The surface this binder covers is a stretch of helices and neighbouring loops on a bacterial four helix bundle protein, where hydrophobic side chains lie among lysines and small polar residues. The binder is a helical minibinder of 90 residues.

Target sequence: MRDDRHNYIVDLSFQVALKIVDFTEQLRQFRKFEMASQLFKSGTSIGANVREAQNAESKTDFIHKFKVAAKEAEETEYWLSLCNASASYPSPSSDLLQKIKSTILVISKIIGTSKRNIYN

Starting binder: QGLEDMNEGELGDVVLGVMLIARFLIEDKEEAGEGDTPIMKEVRSLLAQLEAVRQKFMQTPESDKALREKYMAQERSLIYQLQDAMEEAQ

Computed backbone of the complex, before any changes:
Amino acid sequence: MRDDRHNYIVDLSFQVALKIVDFTEQLRQFRKFEMASQLFKSGTSIGANVREAQNAESKTDFIHKFKVAAKEAEETEYWLSLCNASASYPSPSSDLLQKIKSTILVISKIIGTSKRNIYN
Amino acid sequence: QGLEDMNEGELGDVVLGVMLIARFLIEDKEEAGEGDTPIMKEVRSLLAQLEAVRQKFMQTPESDKALREKYMAQERSLIYQLQDAMEEAQ
């Protein structure tokens, strides 16, 4: 396994996790405990899976870990979108909403192929 | 969504991630005794080119937006080519 601490997706997913920690604390202050729990789990799992990929022993294993991270990122975006759309919930910051969309896009392009990007 | 829709930070993240995947593929193929095929020589060449362009981009001042965009365009093209070559090599 390569020890490459300059992998920017590791940094991006960590920053998402930090912002999720902050936002879920806000959700708890608003007594939105069930949403806070769901969002905390999915939002911090993104970076956990990206970090596990650093220990991958093959390309296939590496891509699998990123696919799991992508699934967690899509779930996180859904919860954040729900909070943003509902008058009953505090809204996530525009920065967090941008970072989760960026994370999904970056992971998709890291594990994608040129044929997937041009198939129609 | 294509690479053309990405900002500098996002593209940089993709560049580094794709380079890492390429290095894993090279290691996997070398362990399998398949590291010296024509397609793997192409993968190494494209990886080296992408690394070189990334270095040029990183050395380009933020004030020189035109040159930074020129290198970013080269990176996008190399990513597509490298991903195609890697898919063929599998």

At the start, the binder's helix 1 lies across target Tyr8, Lys59, Phe62, Val106, Lys109 and Ile110. Its opening loop and helix 3 also reach target Lys109. All structures and binding effects here are computed predictions, and none is measured. Each round mutates the current lead, the best design up to that point.

Q: What does Val18Glu/Phe24Val, both in helix 1, do to the starting binder?

A: It is predicted to bind far more weakly. Binder Val18 grazes target Lys109 and Ile110, while binder Phe24 rests against target Lys59 and Phe62. The mutant cannot be placed reliably, so there are no new contacts to read. A charge near hydrophobic surface and the loss of an aromatic ring could each be costly.

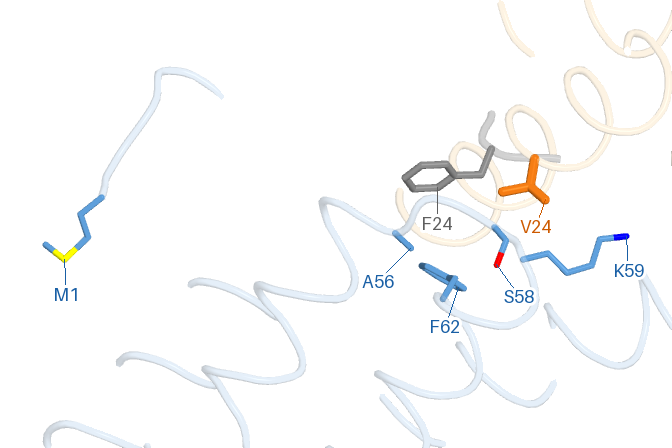
Phe24Val near target Lys59 and Phe62, with the old side chain gray, the new one orange and target residues blue. Dashes in these pictures mark polar contacts in a single prediction; the text follows the consensus of the predictions, so the two can differ.

Q: How does Leu20Gln, in the same helix, fare?

A: The modelled interaction gets much stronger, and this becomes the current lead. Leucine lies against target Arg2 and Phe62, whereas glutamine keeps only Phe62. A polar amide may suit this partly polar neighbourhood better, but the contacts alone do not explain the gain.

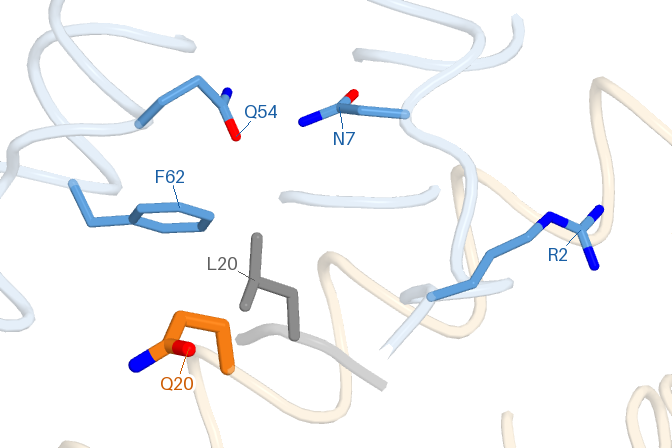
Leu20Gln with target Arg2, Asn7, Gln54 and Phe62.

Q: What follows from Val18Ala?

A: It is expected to hurt badly and is dropped. Valine brushes target Lys109 and Ile110, and alanine only grazes target Thr113. Such faint contacts do not account for so large a loss.

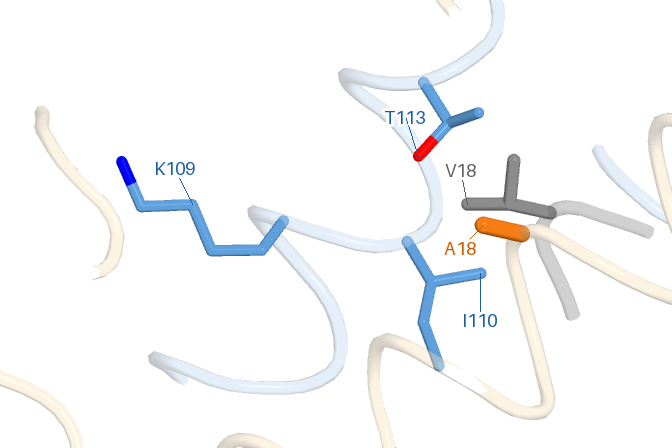
Val18Ala beside target Lys109, Ile110 and Thr113.

Q: What about Glu27Arg/Gln83Ser, in helices 1 and 3 respectively?

A: The pair is predicted to destabilize the complex, so the current lead stands. Binder Glu27 has no lasting partner, while arginine there hydrogen-bonds to the backbone of target Glu57. At binder position 83, a hydrogen bond to the target backbone moves from Lys109 to Thr113, against which the serine also packs. The binder shifts, bringing its Ile21 against target Ser114. This round cannot apportion the loss.

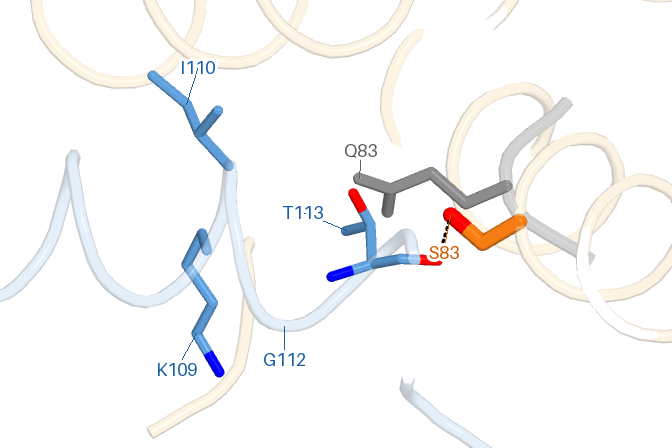
Gln83Ser with target Lys109, Gly112 and Thr113.

Q: And Glu27Arg by itself?

A: Predicted binding is about the same, and the mutation is not kept. Arginine again reaches the backbone of target Glu57. An exposed hydrogen bond competes with water, which may be why it adds so little.

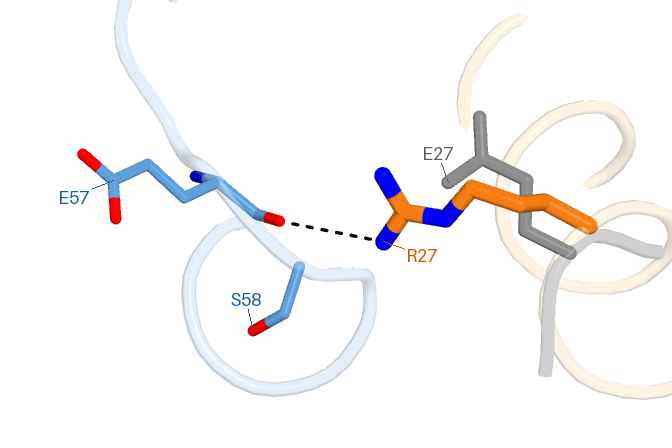
Glu27Arg next to target Glu57 and Ser58.

Q: And Gln83Ser by itself?

A: This variant is predicted to bind more weakly and is set aside. The shorter side chain gives up the bond to the backbone of target Lys109 and merely skims target Ser114. The binder moves, and its Glu10 settles against target Ser102. The serine therefore probably explains the loss seen with Glu27Arg/Gln83Ser.

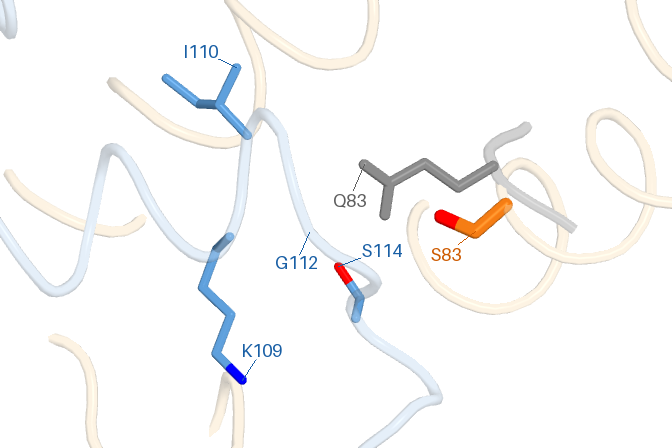
Gln83Ser with target Lys109, Gly112 and Ser114.

Q: What happens with Asp13Ser/Gln83Ser?

A: It is predicted to bind much more tightly, and both mutations enter the current lead. In helix 1, binder Asp13 packs against target Tyr8 and Ile9 and hydrogen-bonds to their backbone. Serine keeps those bonds and the Ile9 packing, and adds a hydrogen bond to target Asn7. As the binder resettles, its Leu16 meets Asn7 too, and its Ser83 trades the backbone of target Lys109 for that of Thr113. Since Gln83Ser alone is expected to hurt, Asp13Ser makes the difference in this pair, perhaps because a small, neutral hydroxyl fits the target backbone more easily than a carboxylate.

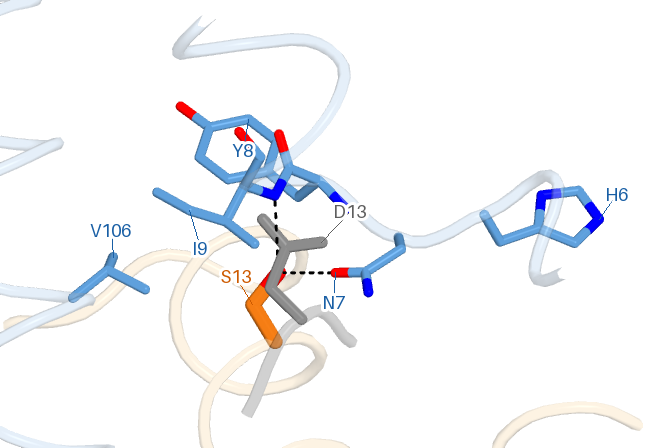
Asp13Ser among target Asn7, Tyr8 and Ile9.

Q: Where does Ser13Glu/Asp84Glu take the design?

A: The modelled interaction gets far weaker, and the pair is discarded. Binder Glu13 still bonds to the backbone of target Tyr8 and Ile9 but loses target Asn7. The binder shifts, and its Glu10 packs against target Ser102 in place of Tyr8. Neither acid at position 84 in helix 3 holds a steady contact, so position 13 is the likelier cause.

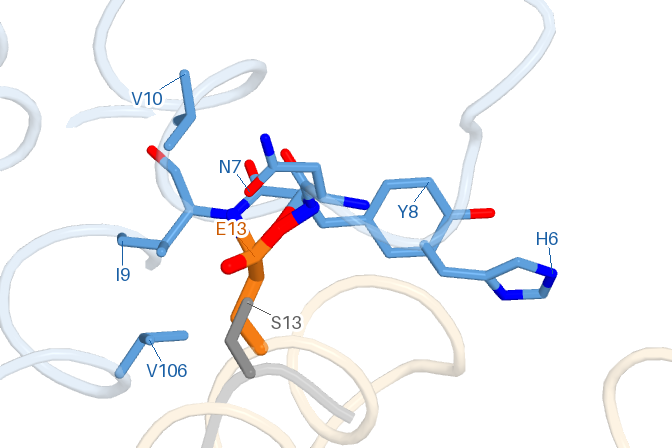
Ser13Glu among target Asn7, Tyr8 and Ile9.

Q: What do histidines in helix 1 do, as in Leu16His/Phe24His?

A: They are predicted to destabilize the complex greatly and are not retained. Binder position 16 keeps target Asn7 but loses Asp4. Binder His24 stays against target Ser58, Lys59 and Phe62, exchanging Glu57 for Ala56. In the shifted complex, binder Ser13 loses its hydrogen bonds to target Asn7 and Tyr8, despite some new packing. Either polar ring could be responsible, possibly by disturbing that neighbouring network.

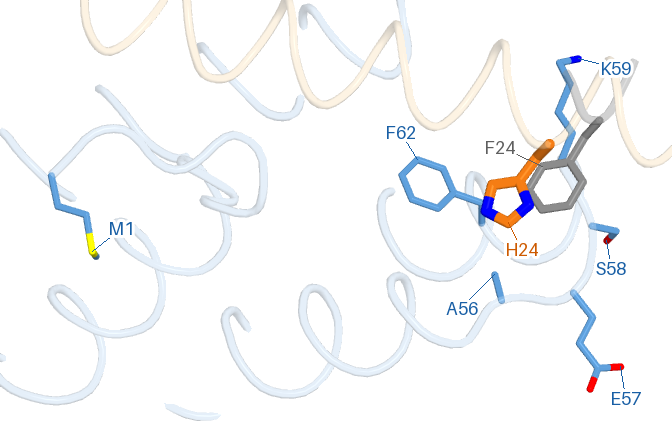
Phe24His with target Ala56, Glu57, Ser58, Lys59 and Phe62.

Q: How does Phe24Val/Tyr80Lys compare with the current lead?

A: It is predicted to bind far more weakly and goes no further. Binder Phe24 covers target Glu57, Ser58, Lys59 and Phe62, whereas Tyr80 in helix 3 only brushes target Asn117. No dependable bound arrangement emerges for the mutant. Both pairs containing Phe24Val behave this way, which suggests that the ring matters, although neither isolates it.

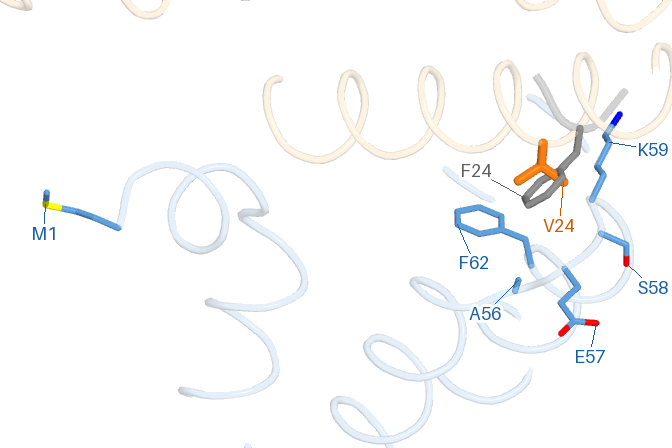
Phe24Val with target Glu57, Ser58, Lys59 and Phe62.

Q: What comes of Tyr80Thr/Glu87Asp, both in helix 3?

A: The modelled interaction is essentially unchanged, and the current lead stays. Threonine gives up the light touch on target Asn117. Glutamate grazes target Lys115, and aspartate is similarly faint against Thr113, Lys115 and Arg116. Binder Leu3 also leaves target Lys109. These contacts appear to carry little weight.

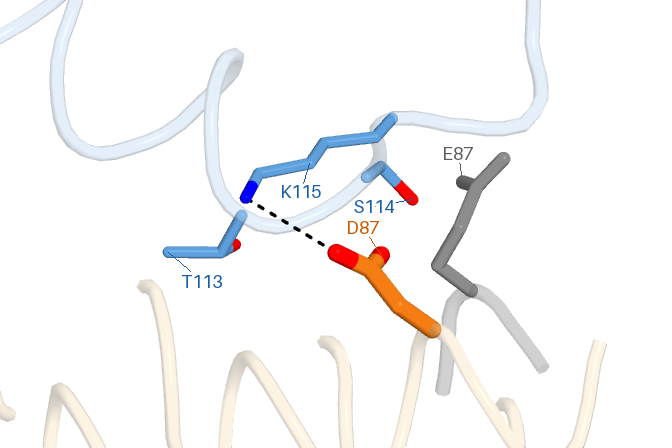
Glu87Asp near target Thr113, Ser114 and Lys115.

Q: What is the effect of Ser13Gln/Leu16Lys?

A: The pair is expected to hurt severely and is left behind. Glutamine keeps the backbone bond to target Tyr8 but loses the hydrogen bonds to Asn7 and Ile9. Lysine bonds to the backbone of target Asp4 while leaving Asn7, and binder Glu10 comes away from target Tyr8. Both mutations abandon target Asn7, a plausible reason that the new bond does not compensate.

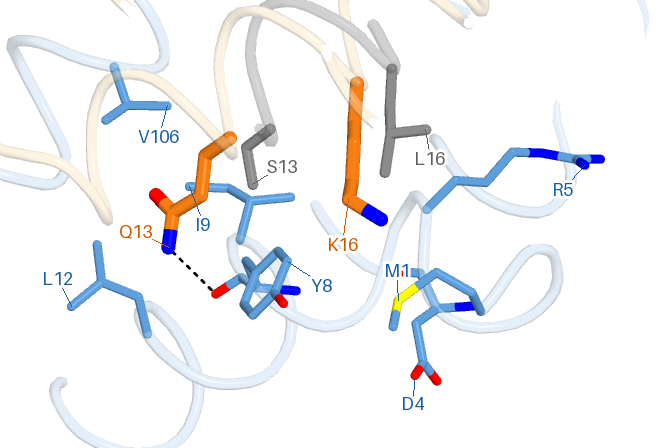
Ser13Gln/Leu16Lys with target Asp4, Tyr8 and Ile9.

Q: What does moving a side-chain branch do, as in Leu25Ile?

A: Predicted affinity stays about level, so leucine remains. This helix 1 position goes from grazing target Lys59 to resting against it. A closer contact need not bring an energetic gain.

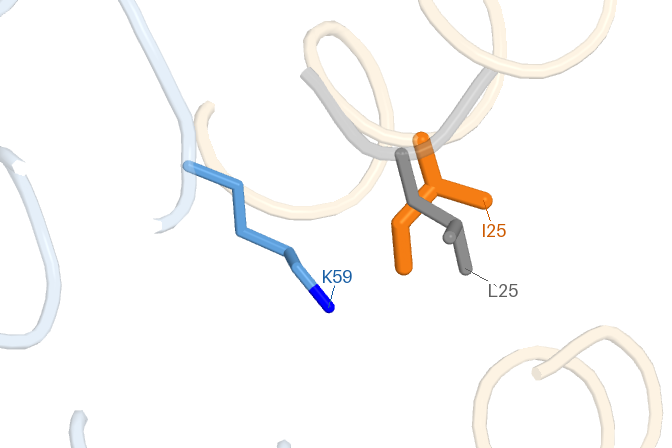
Leu25Ile beside target Lys59.

Q: How does helix 1 respond to Gly17Lys?

A: The modelled interaction becomes much weaker, and glycine stays. Binder Gly17 lies just within reach of target Phe62 and Ile110, and the lysine variant finds no reliable placement. Glycine probably lets the helix approach closely, while a long, charged side chain would crowd this hydrophobic surface.

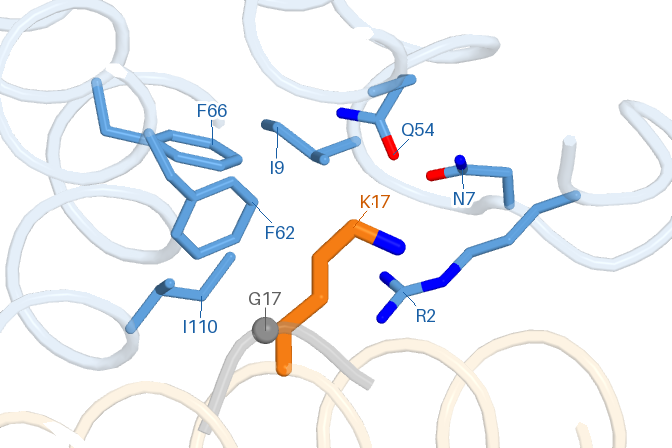
Gly17Lys with target Ile9, Phe62, Phe66 and Ile110.

Q: What about Glu4Ile, in the binder's opening loop?

A: It is expected to make little difference and is not adopted. Neither side chain keeps in contact with the target, which fits the indifference to such a large chemical change.

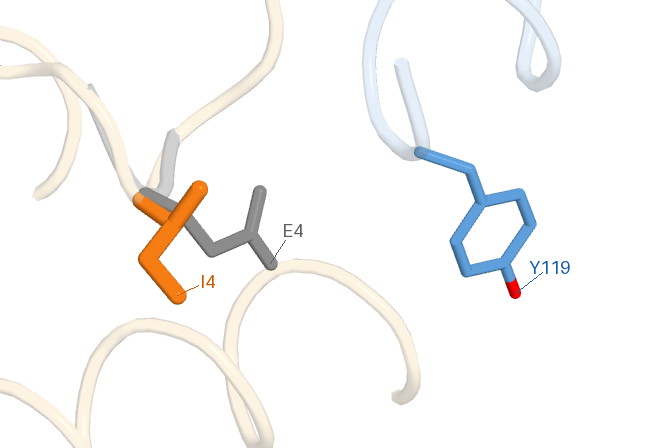
Glu4Ile with target Tyr119.

Q: How does Leu16Tyr turn out?

A: It is predicted to bind far more weakly, so leucine is retained. Leucine nestles against target Asp4 and Asn7, but tyrosine scarcely reaches Asn7. The larger, rigid ring seems unable to follow the same surface. Here a mutation at binder position 16 is enough for a large predicted loss on its own.

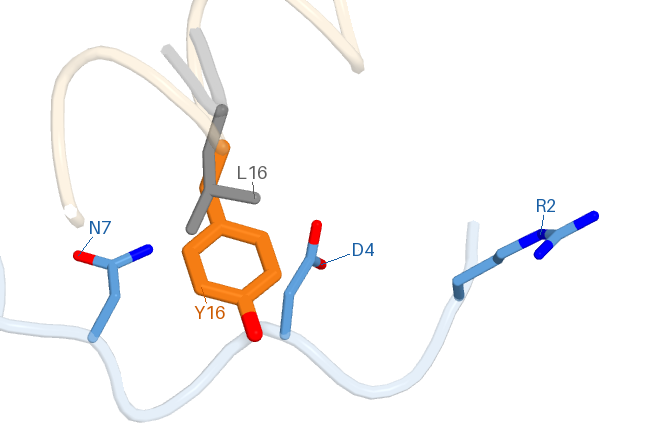
Leu16Tyr near target Arg2, Asp4 and Asn7.

Q: What does Val18Ala/Glu27Arg do?

A: The pair is predicted to stabilize the complex and joins the current lead. Where valine only brushes target Lys109, Ile110 and Thr113, alanine sits against Thr113. Arginine bonds to the backbone of target Glu57, where glutamate has no steady partner. Binder Glu87 gains packing with target Lys115, while binder Val14 loses target Val106.

On an earlier lead, Val18Ala alone is expected to hurt badly and Glu27Arg alone to do little. The binder now carries Ser13 and Ser83 and sits differently, which may favor the smaller residue. The two mutations might also cooperate, as neither is tested singly in this background.

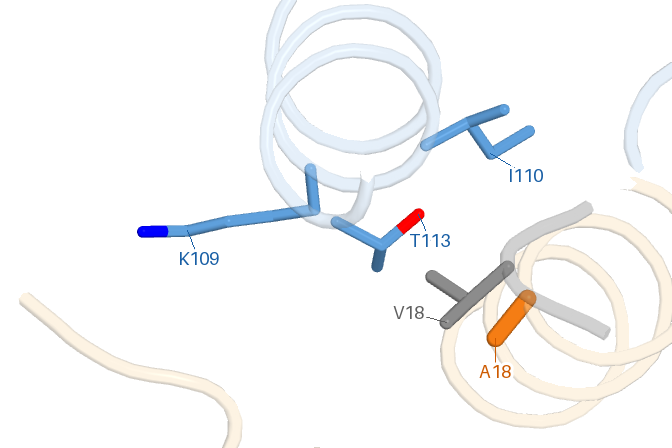
Val18Ala with target Lys109, Ile110 and Thr113.

Q: What results from Asn7Ile/Val14Ser in the binder?

A: The modelled interaction gets far weaker, and the current lead holds. Binder position 7, in the opening loop, loses its light touch on target Tyr8. Position 14 in helix 1 moves from target Lys109 to Thr113. As the binder shifts, its Gln1 and Leu3 release target Lys109 and its Met6 leaves target Val106. New packing elsewhere, including binder Glu10 on Lys109, apparently does not make up for this. Losing valine's hydrophobic support is a plausible cause, though it is not isolated.

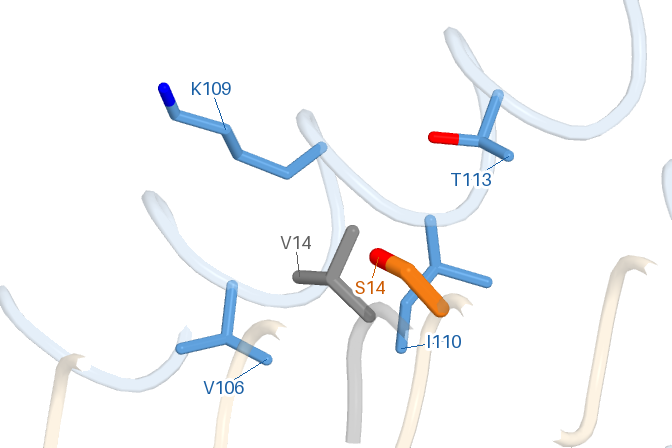
Val14Ser among target Val106, Lys109, Ile110 and Thr113.

The best design overall carries Asp13Ser/Val18Ala/Leu20Gln/Glu27Arg/Gln83Ser. It is predicted to bind much more tightly than the starting binder, and its interface is modelled with confidence.

Final binder: QGLEDMNEGELGSVVLGAMQIARFLIRDKEEAGEGDTPIMKEVRSLLAQLEAVRQKFMQTPESDKALREKYMAQERSLIYQLSDAMEEAQ

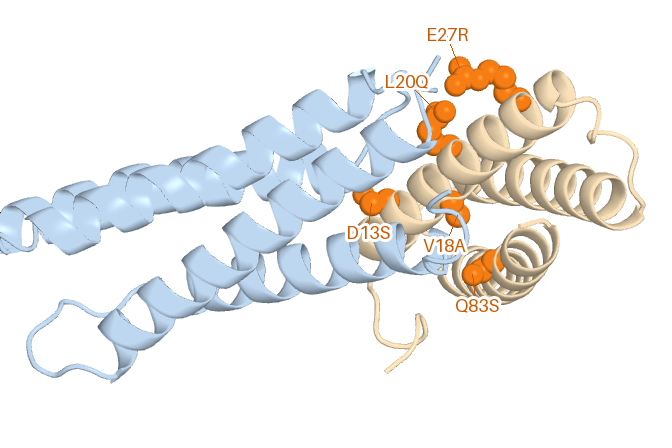
The whole final complex, with the target pale blue, the binder pale orange and side chains that differ from the start as orange spheres.

What, then, does this target want from a binder? The predictions favor a closely fitted helix 1. Toward target Asn7, Tyr8 and Ile9, they favor a small hydrogen-bonding serine at binder position 13, with leucine at 16. Around target Lys59 and Phe62, they favor glycine at binder position 17, glutamine at 20 and probably phenylalanine at 24, with binder Ile21 packing alongside. Binder Met6, Glu10 and Val14 cover the target helix that runs through Ser102, Val106 and Lys109, and position 14 seems best kept hydrophobic.

Binder Ala18, Arg27 and Ser83 are favored only in combination with other mutations, so their predicted value depends on the surrounding design. Binder positions 4, 25, 80 and 87 tolerate at least some substitution. The predictions argue against longer side chains at 13, rings or charge at 16 and lysine at 17. They also disfavor, on the evidence of paired mutations only, an acid at 18 and a smaller or more polar residue at 24.